Q: The target is a DUF4240 domain-containing protein from Armatimonas sp.

Target sequence: MTREEFWQHIETTRLAAKNDPDAQCKQLKKYLKTLPDDELISFHTHFDALYAPTYRNDLWGAAYIINGGCSDDCFDYFRAWLIGRGQAAYEAALVSPDSLADVAEEEDCEQEELLSIAIGVWLKRHKKDWSDLEKDSPFPSTPNSDPGPAEWEEDDEESLTRLYPRLYEKFW

Starting binder: SDEALDDYLQAQLKLLEYYVKAGNAEAIAEVKEDFEELLKETSDDEPEEKKKIKELISLVEQMASDPDNYEEIMEKFKEVVAQ

Predicted structure:
């Protein structure tokens, strides 16, 4: 599948789910079950490539404001949620994380299941579990890189309102 | 809103086309369930939208009972969604 097709599947399932992240994963899983193995691998390959660049402290600050705090695990699930919102929201957030004020409506912007949804379909189809992937995995996994400097601080109104004025007004 | 409903119906149509091509009867039946829930959530003050949703439910039922006629039924879906 192409990058454009990946985004089309994300957008289609988001709209069919009325923006609900859990309902979107339900829709996406139905679709993914119909794909051949190479398309499952391709779906996750696109996801991994889009996911890796989101490990950034400026996006973490947006997640902190939206979720009222954000652990390492919370940020992992938030980055998946960001991809789940579609190409326009993803690209806008990479330019300016404060743009997430346009798409974040409630707390708990987290979408853990999306992290491994194609892998889960593949494992079930082949009657395998996660230990079987330890020896030989067709699925890429890009390790987190340096997230850059944190220009925001917890409970620091000055940095948070300066860097995230729209998110701060909406959530705090 | 009318835009949100149109976006939702266009998305469900695209998924339904895919499930029909894949021969996935379970996923087709789940699309029917989604439309039935939408019908319950649609206000009695919106009779044209209720009518549209009822037509879509009927067309999914026709797909289940007449699998050889998928192309004709899919064209009817497209017409109803475009209304």
């Amino acid at each position: 599948m192409t990058r454009e097709e990946f985004w089309q599947h994300i957008e289609t399932t988001r709209l069919a789910a009325k923006n609900d992240p859990d309902a979107q994963c339900k829709q996406l899983k139905k679709y993914l079950k119909t794909l051949p193995d190479d398309e499952l691998i391709s779906f996750h390959t696109h996801f991994d490539a889009l996911y890796a660049p989101t490990y950034r402290n400026d996006l973490w600050g947006a997640a902190y404001i939206i979720n009222g705090g954000c652990s390492d695990d919370c940020f992992d699930y938030f980055r998946a949620w960001l991809i789940g919102r579609g190409q326009a929201a993803y690209e806008a957030a990479l330019v300016s994380p404060d743009s997430l004020a346009d798409v974040a409506e409630e707390e708990d912007c987290e979408q853990e299941e999306l992290l491994s949804i194609a892998i889960g379909v593949w494992l079930k189809r082949h009657k395998k579990d996660w230990s079987d992937l330890e020896k030989d995995s067709p699925f890429p996994s890009t390790p987190n890189s340096d997230p850059g400097p944190a220009e925001w601080e917890e409970d620091d109104e000055e940095s948070l309102t300066r860097l995230y004025p729209r998110l701060y007004e909406k959530f705090w | 809103s009318d835009e949100a409903l149109d976006d939702y119906l266009q998305a469900q149509l695209k998924l339904l086309e895919y499930y029909v091509k894949a021969g996935n009867a379970e996923a087709i039946a789940e699309v029917k369930e989604d439309f039935e829930e939408l019908l319950k959530e649609t206000s009695d003050d919106e009779p044209e939208e209720k009518k549209k949703i009822k037509e879509l439910i009927s067309l999914v039922e026709q797909m289940a009972s007449d699998p050889d006629n998928y192309e004709e039924i899919m064209e009817k879906f497209k017409e109803v969604v475009a209304q």

A: Every structure here is predicted, and every verdict on binding is computed from those structures, not measured.

Q: The first step is Q12F in the binder. Is its predicted effect on affinity enhancing, neutral or detrimental?

A: Enhancing. Q12, on the binder's first helix, rests against target A16. Phenylalanine keeps that contact and also reaches target Q27. A broad, nonpolar ring probably covers the small alanine and its surroundings better than a flexible amide does. Q12F enters the working design.

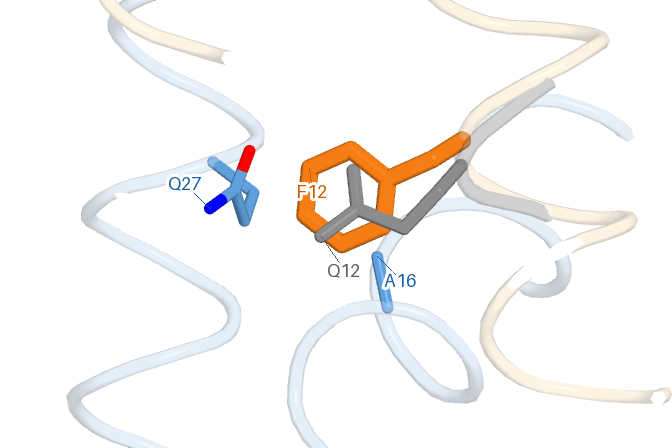
Binder swap Q12F beside target A16 and Q27, with the old side chain gray, the new one orange and target residues blue. Throughout, dashed lines are the polar contacts of just the one model drawn; a bond that most other predictions lack is treated as absent in the text.

Q: Is Y19I/L38I predicted to be harmful or helpful?

A: Very harmful. Binder Y19, on the first helix, lies against target K30, Y31 and T34, while L38, on the second, only grazes target K18. The variant has no reliable pose, so its contacts are unknown. Losing the ring could matter, as could putting two beta-branched residues into helices, but the swaps cannot be separated. Neither is kept.

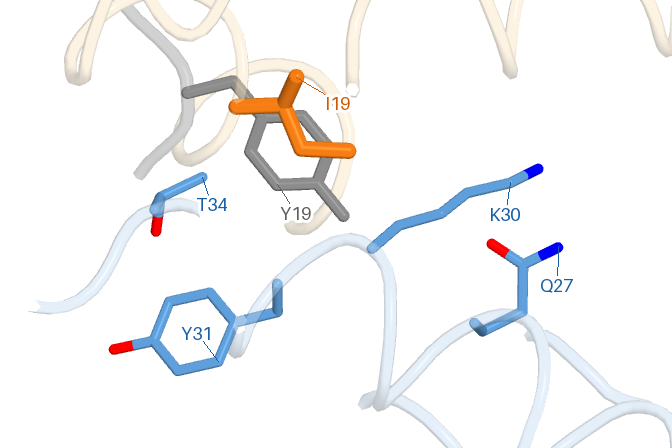
Y19I with target Q27, K30, Y31 and T34.

Q: What does D6Q/Y19F/L38Q do to the modelled strength of the complex?

A: Strengthens it. Binder position 6 has no consistent target contact before or after. F19 stays against target K30 and Y31, though it loses T34 here. Q38 forms a hydrogen bond with target K18, whose charged tip suits an amide better than a leucine. That bond is a plausible source of the gain, but no swap is tested alone. All three join the working design.

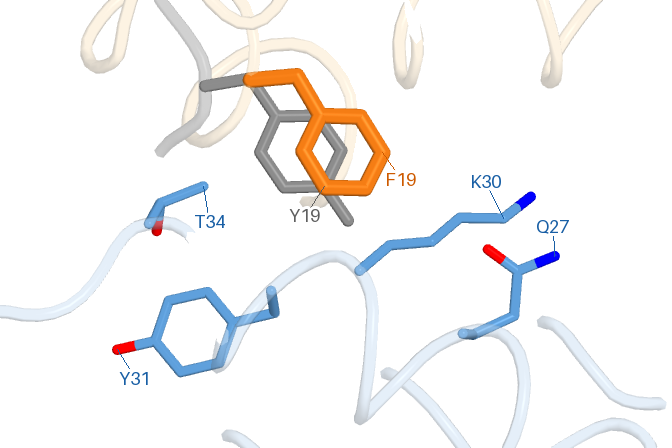
Y19F with target Q27, K30, Y31 and T34.

Q: How would you classify the predicted effect of Y18A on affinity?

A: Neutral. Binder Y18, on the first helix, touches target H9 and Y31 in the working design. Alanine gives up H9 but still meets Y31, which suggests that the large ring adds little overall. With no clear gain, Y18 stays for now.

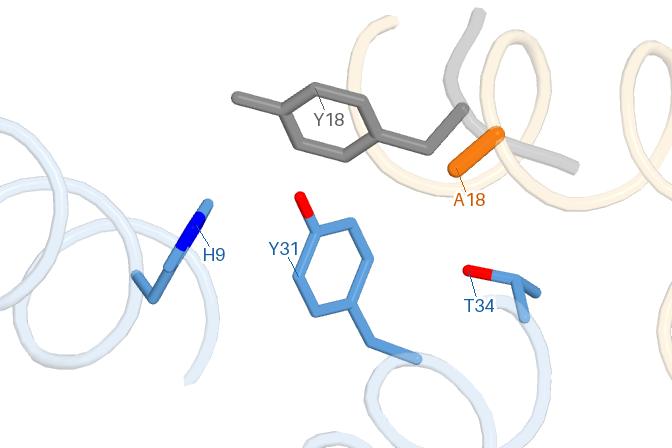
Y18A with target H9, Y31 and T34.

Q: Do the predictions make Y8F/K14Q harmful or helpful?

A: Harmful, by a wide margin. Both sit on the binder's first helix. Position 8 goes from target A16 and K18 to L15 and A16, and position 14 trades target T12 for Q8. The pose shifts: binder F12 gains target T12 and binder L15 gains H9 and Y31, but binder D7 and A11 lose target L15, and A11 also loses A16. The tyrosine hydroxyl may help set the helix's position, though K14Q could share the blame. Both are dropped.

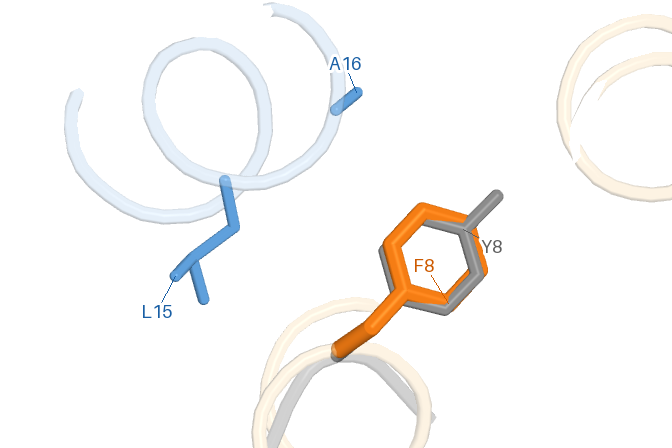
Y8F with target L15 and A16.

Q: What is Y8M expected to do to the strength of the complex?

A: Weaken it greatly. Methionine touches the same target residues as tyrosine, A16 and K18. Elsewhere, binder D34 gains a salt bridge to target K26, and binder D7 loses target L15. These changes hardly explain so large a drop. Perhaps a flexible chain cannot replace the shape and polar tip of tyrosine. Y8 stays.

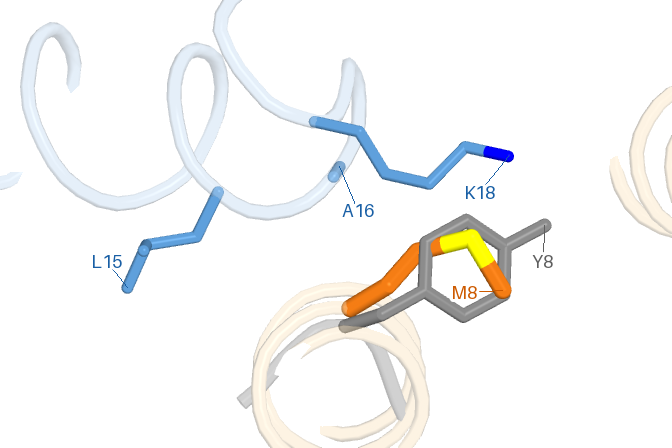
Y8M with target L15, A16 and K18.

Q: Is the computed effect of Q38M on affinity enhancing, neutral or detrimental?

A: Strongly detrimental. Binder Q38 hydrogen-bonds to target K18, whereas methionine finds no lasting partner on the target. Binder D7 again loses target L15. Methionine is similar in length to glutamine but a poor hydrogen-bond acceptor, so the polar end is probably what counts here. Q38 is retained.

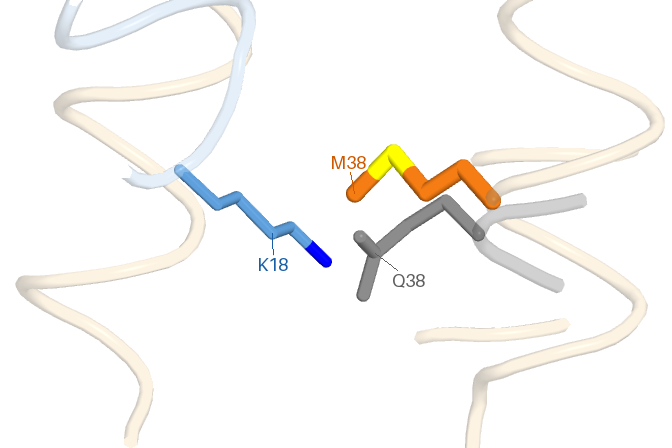
Q38M with target K18.

Q: Is Y18A/E30D harmful or helpful in the models?

A: Helpful, apparently. Binder A18 again keeps target Y31 and loses H9. On the second helix, D30 preserves both the packing and the salt bridge that E30 makes with target K30, while binder D34 loses its own bridge to that lysine. The contacts offer no clear reason for the gain. Since Y18A alone is neutral, the shorter acid may be responsible, by itself or together with the alanine. Both enter the working design.

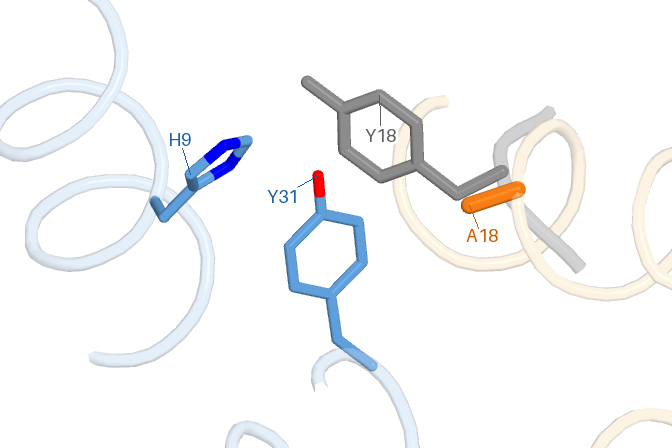
Y18A with target H9 and Y31.

Q: What does Y8L/A22S/E41G do to the predicted strength of the complex?

A: Weakens it severely. In the working design, binder Y8 lies against target A16 and K18, A22 touches target T34 from the end of the first helix, and E41 forms a salt bridge to target K18 from the second. The variant cannot be placed with confidence. Removing both a ring and an acid from around K18 is a likely cost, and glycine may loosen the helix, but the individual effects are unknown. None is kept.

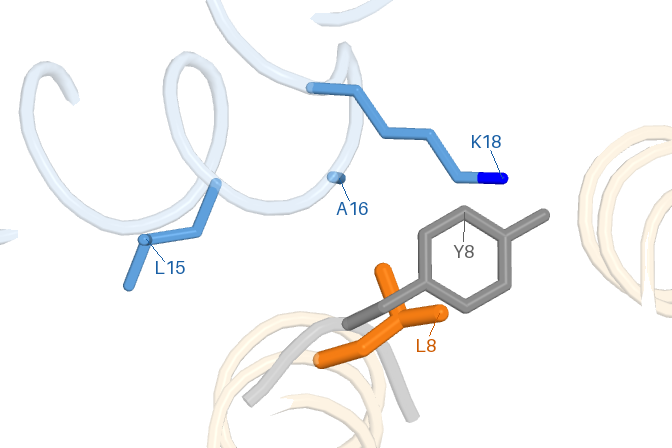
Y8L with target L15, A16 and K18.

Q: Where does K14I fall for predicted affinity: enhancing, neutral or detrimental?

A: Neutral. Lysine and isoleucine at this first-helix position both rest against target T12. The contact probably needs only some hydrocarbon surface, which either can supply, and not the positive charge. The working design keeps K14.

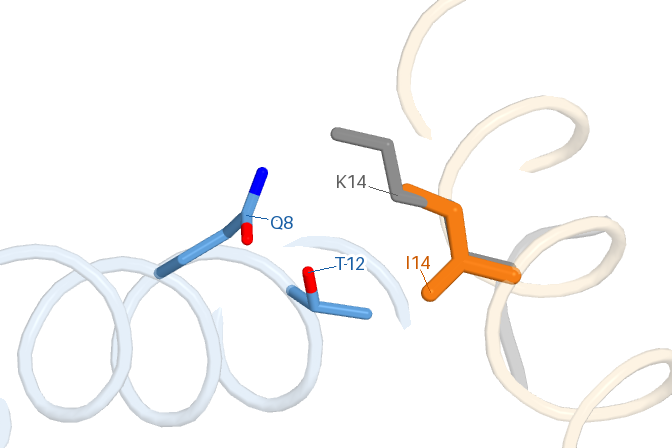
K14I with target Q8 and T12.

Q: Is F12L/Q38I/E41V expected to harm or help?

A: To harm, badly. The swaps remove the binder's ring against target A16 and Q27, along with its hydrogen bond and salt bridge to target K18. No trustworthy pose emerges. Offering only hydrocarbon in place of the lysine's polar partners would fit the loss seen with Q38M, although the smaller residue at 12 may also contribute. All three are discarded.

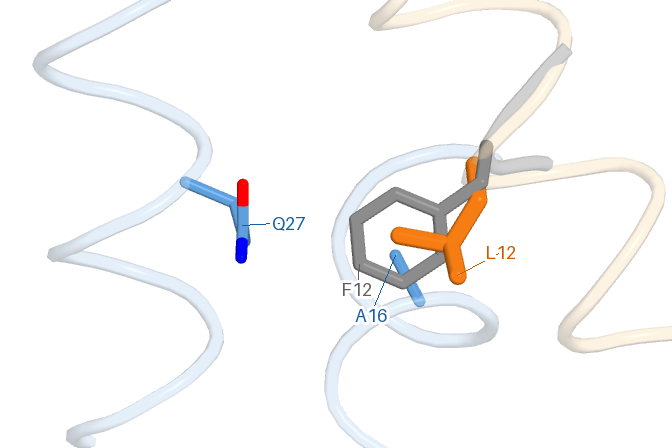
F12L overlaid on the working design's pose, with target A16 and Q27.

Q: What does Y8R/A11Q/L15I do to the complex's computed strength?

A: Weakens it sharply. Binder Y8 touches target A16 and K18, A11 nestles among target T12, L15 and A16, and binder L15 meets target T12 and Q27. The variant adopts a different pose, with R8 lacking a stable contact, Q11 against target G148 and I15 against target A52. Arginine might repel K18, and glutamine might crowd the alanine's space, but neither idea is tested alone. The working design is unchanged.

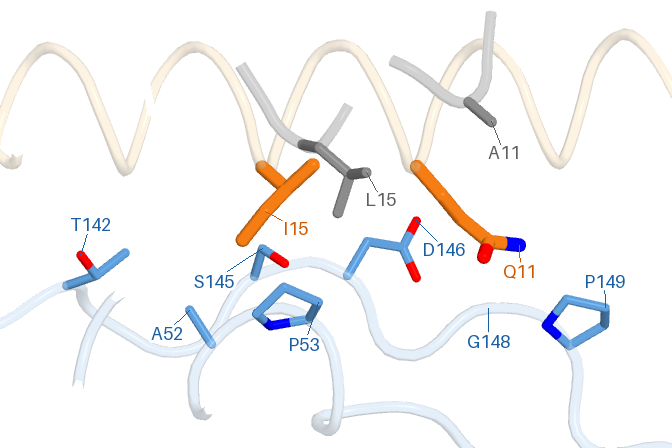
A11Q and L15I in overlaid binders, with target residues including A52, P53, G148 and P149.

Q: How would you class the predicted effect of A11Y/F19R/E41M on affinity?

A: Heavily detrimental. In the working design, binder A11 fits close against target T12, L15 and A16, F19 covers target K30, Y31 and T34, and E41 pairs with target K18. The variant's placement is too uncertain to read. Tyrosine may be too bulky at 11, arginine brings positive charge toward K30, and methionine cannot form a salt bridge. Any of these could contribute, and none carries forward.

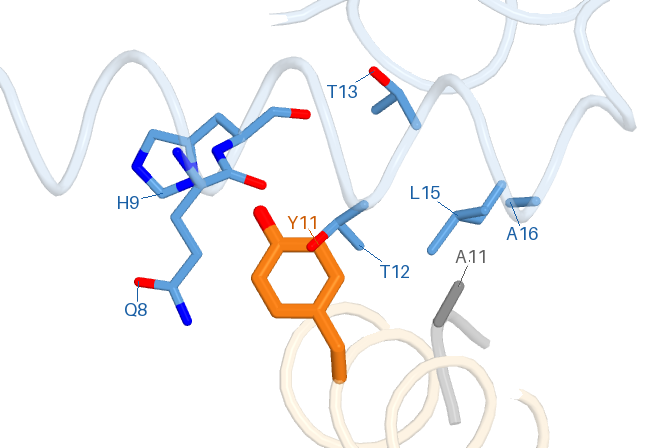
A11Y overlaid on the working design's pose, with target residues including T12, L15 and A16.

Q: Is L9M harmful or helpful, as modelled?

A: Very harmful, apparently. Neither leucine nor methionine at this first-helix position makes a consistent target contact, yet the binder takes a different pose. Direct contacts do not explain this. L9 may support the binder's own fold, and with it the neighboring Y8, but that is conjecture. L9 stays.

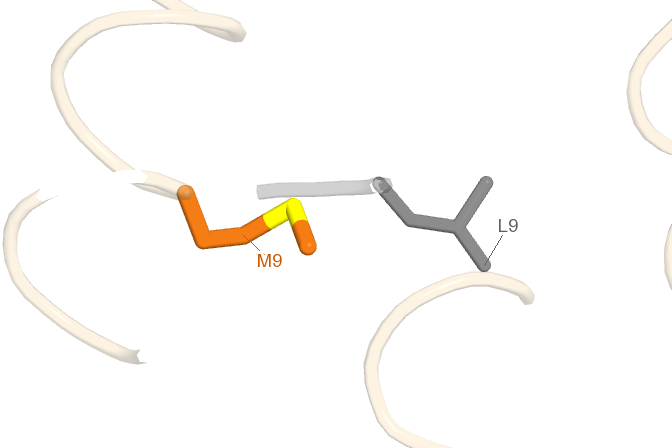
L9M in overlaid binders, with no target residue near enough to be drawn.

Q: What do the predictions say L15D/F19Q/D34Y does to the strength of the complex?

A: Weakens it drastically. Binder L15 lies against target T12 and Q27, F19 against target K30, Y31 and T34, and D34 hydrogen-bonds to target Q27. No dependable pose remains. Making two nonpolar contact residues polar probably undermines the packing, while tyrosine may not fit where aspartate bonds. Their shares of the loss are unknown, and all are set aside.

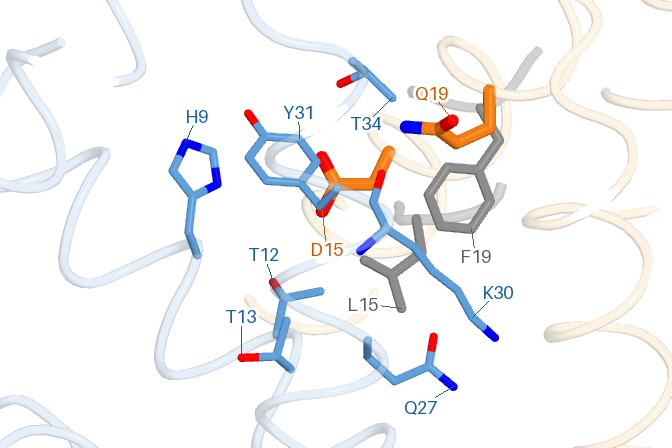
L15D and F19Q overlaid on the working design's pose, with target residues including T12, Q27, K30, Y31 and T34.

Q: Which design comes out best overall?

A: The one carrying D6Q/Q12F/Y18A/Y19F/E30D/L38Q. It is predicted to bind far better than the starting binder, and its interface is modelled with confidence.

Final sequence: SDEALQDYLQAFLKLLEAFVKAGNAEAIADVKEDFEEQLKETSDDEPEEKKKIKELISLVEQMASDPDNYEEIMEKFKEVVAQ

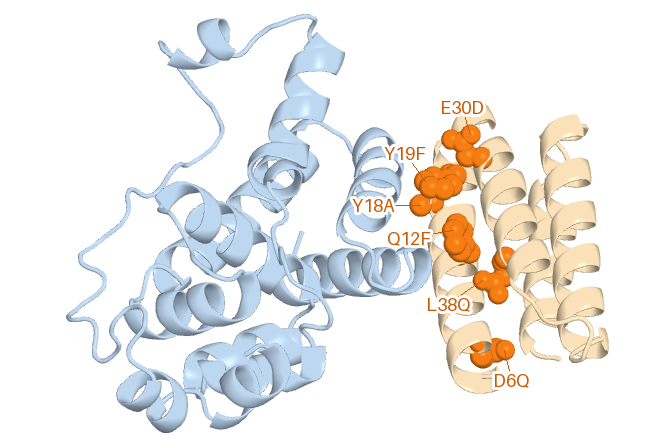
The whole final complex, with the target pale blue, the binder pale orange and side chains that differ from the start as orange spheres.

Q: What does this target want from a binder?

A: The predictions favor a mostly nonpolar face on the binder's first helix. That means tyrosine at 8 against target A16 and K18, and phenylalanine at 12 against target A16 and Q27. They also appear to favor a small residue at 11, leucine at 15 and a ring at 19, though those positions change only alongside others. Position 14 tolerates isoleucine, and 18 needs no more than alanine.

On the second helix, they favor polar partners: D30 for target K30, D34 for target Q27, and Q38 and E41 for target K18. Of these, Q38 has the most direct support.

The models argue against replacing Y8, exchanging the polar partners of target K18 for hydrocarbon, and probably against adding bulk at 11 or polarity at 15 and 19. They also favor leaving binder L9 alone, even though it has no regular contact with the target.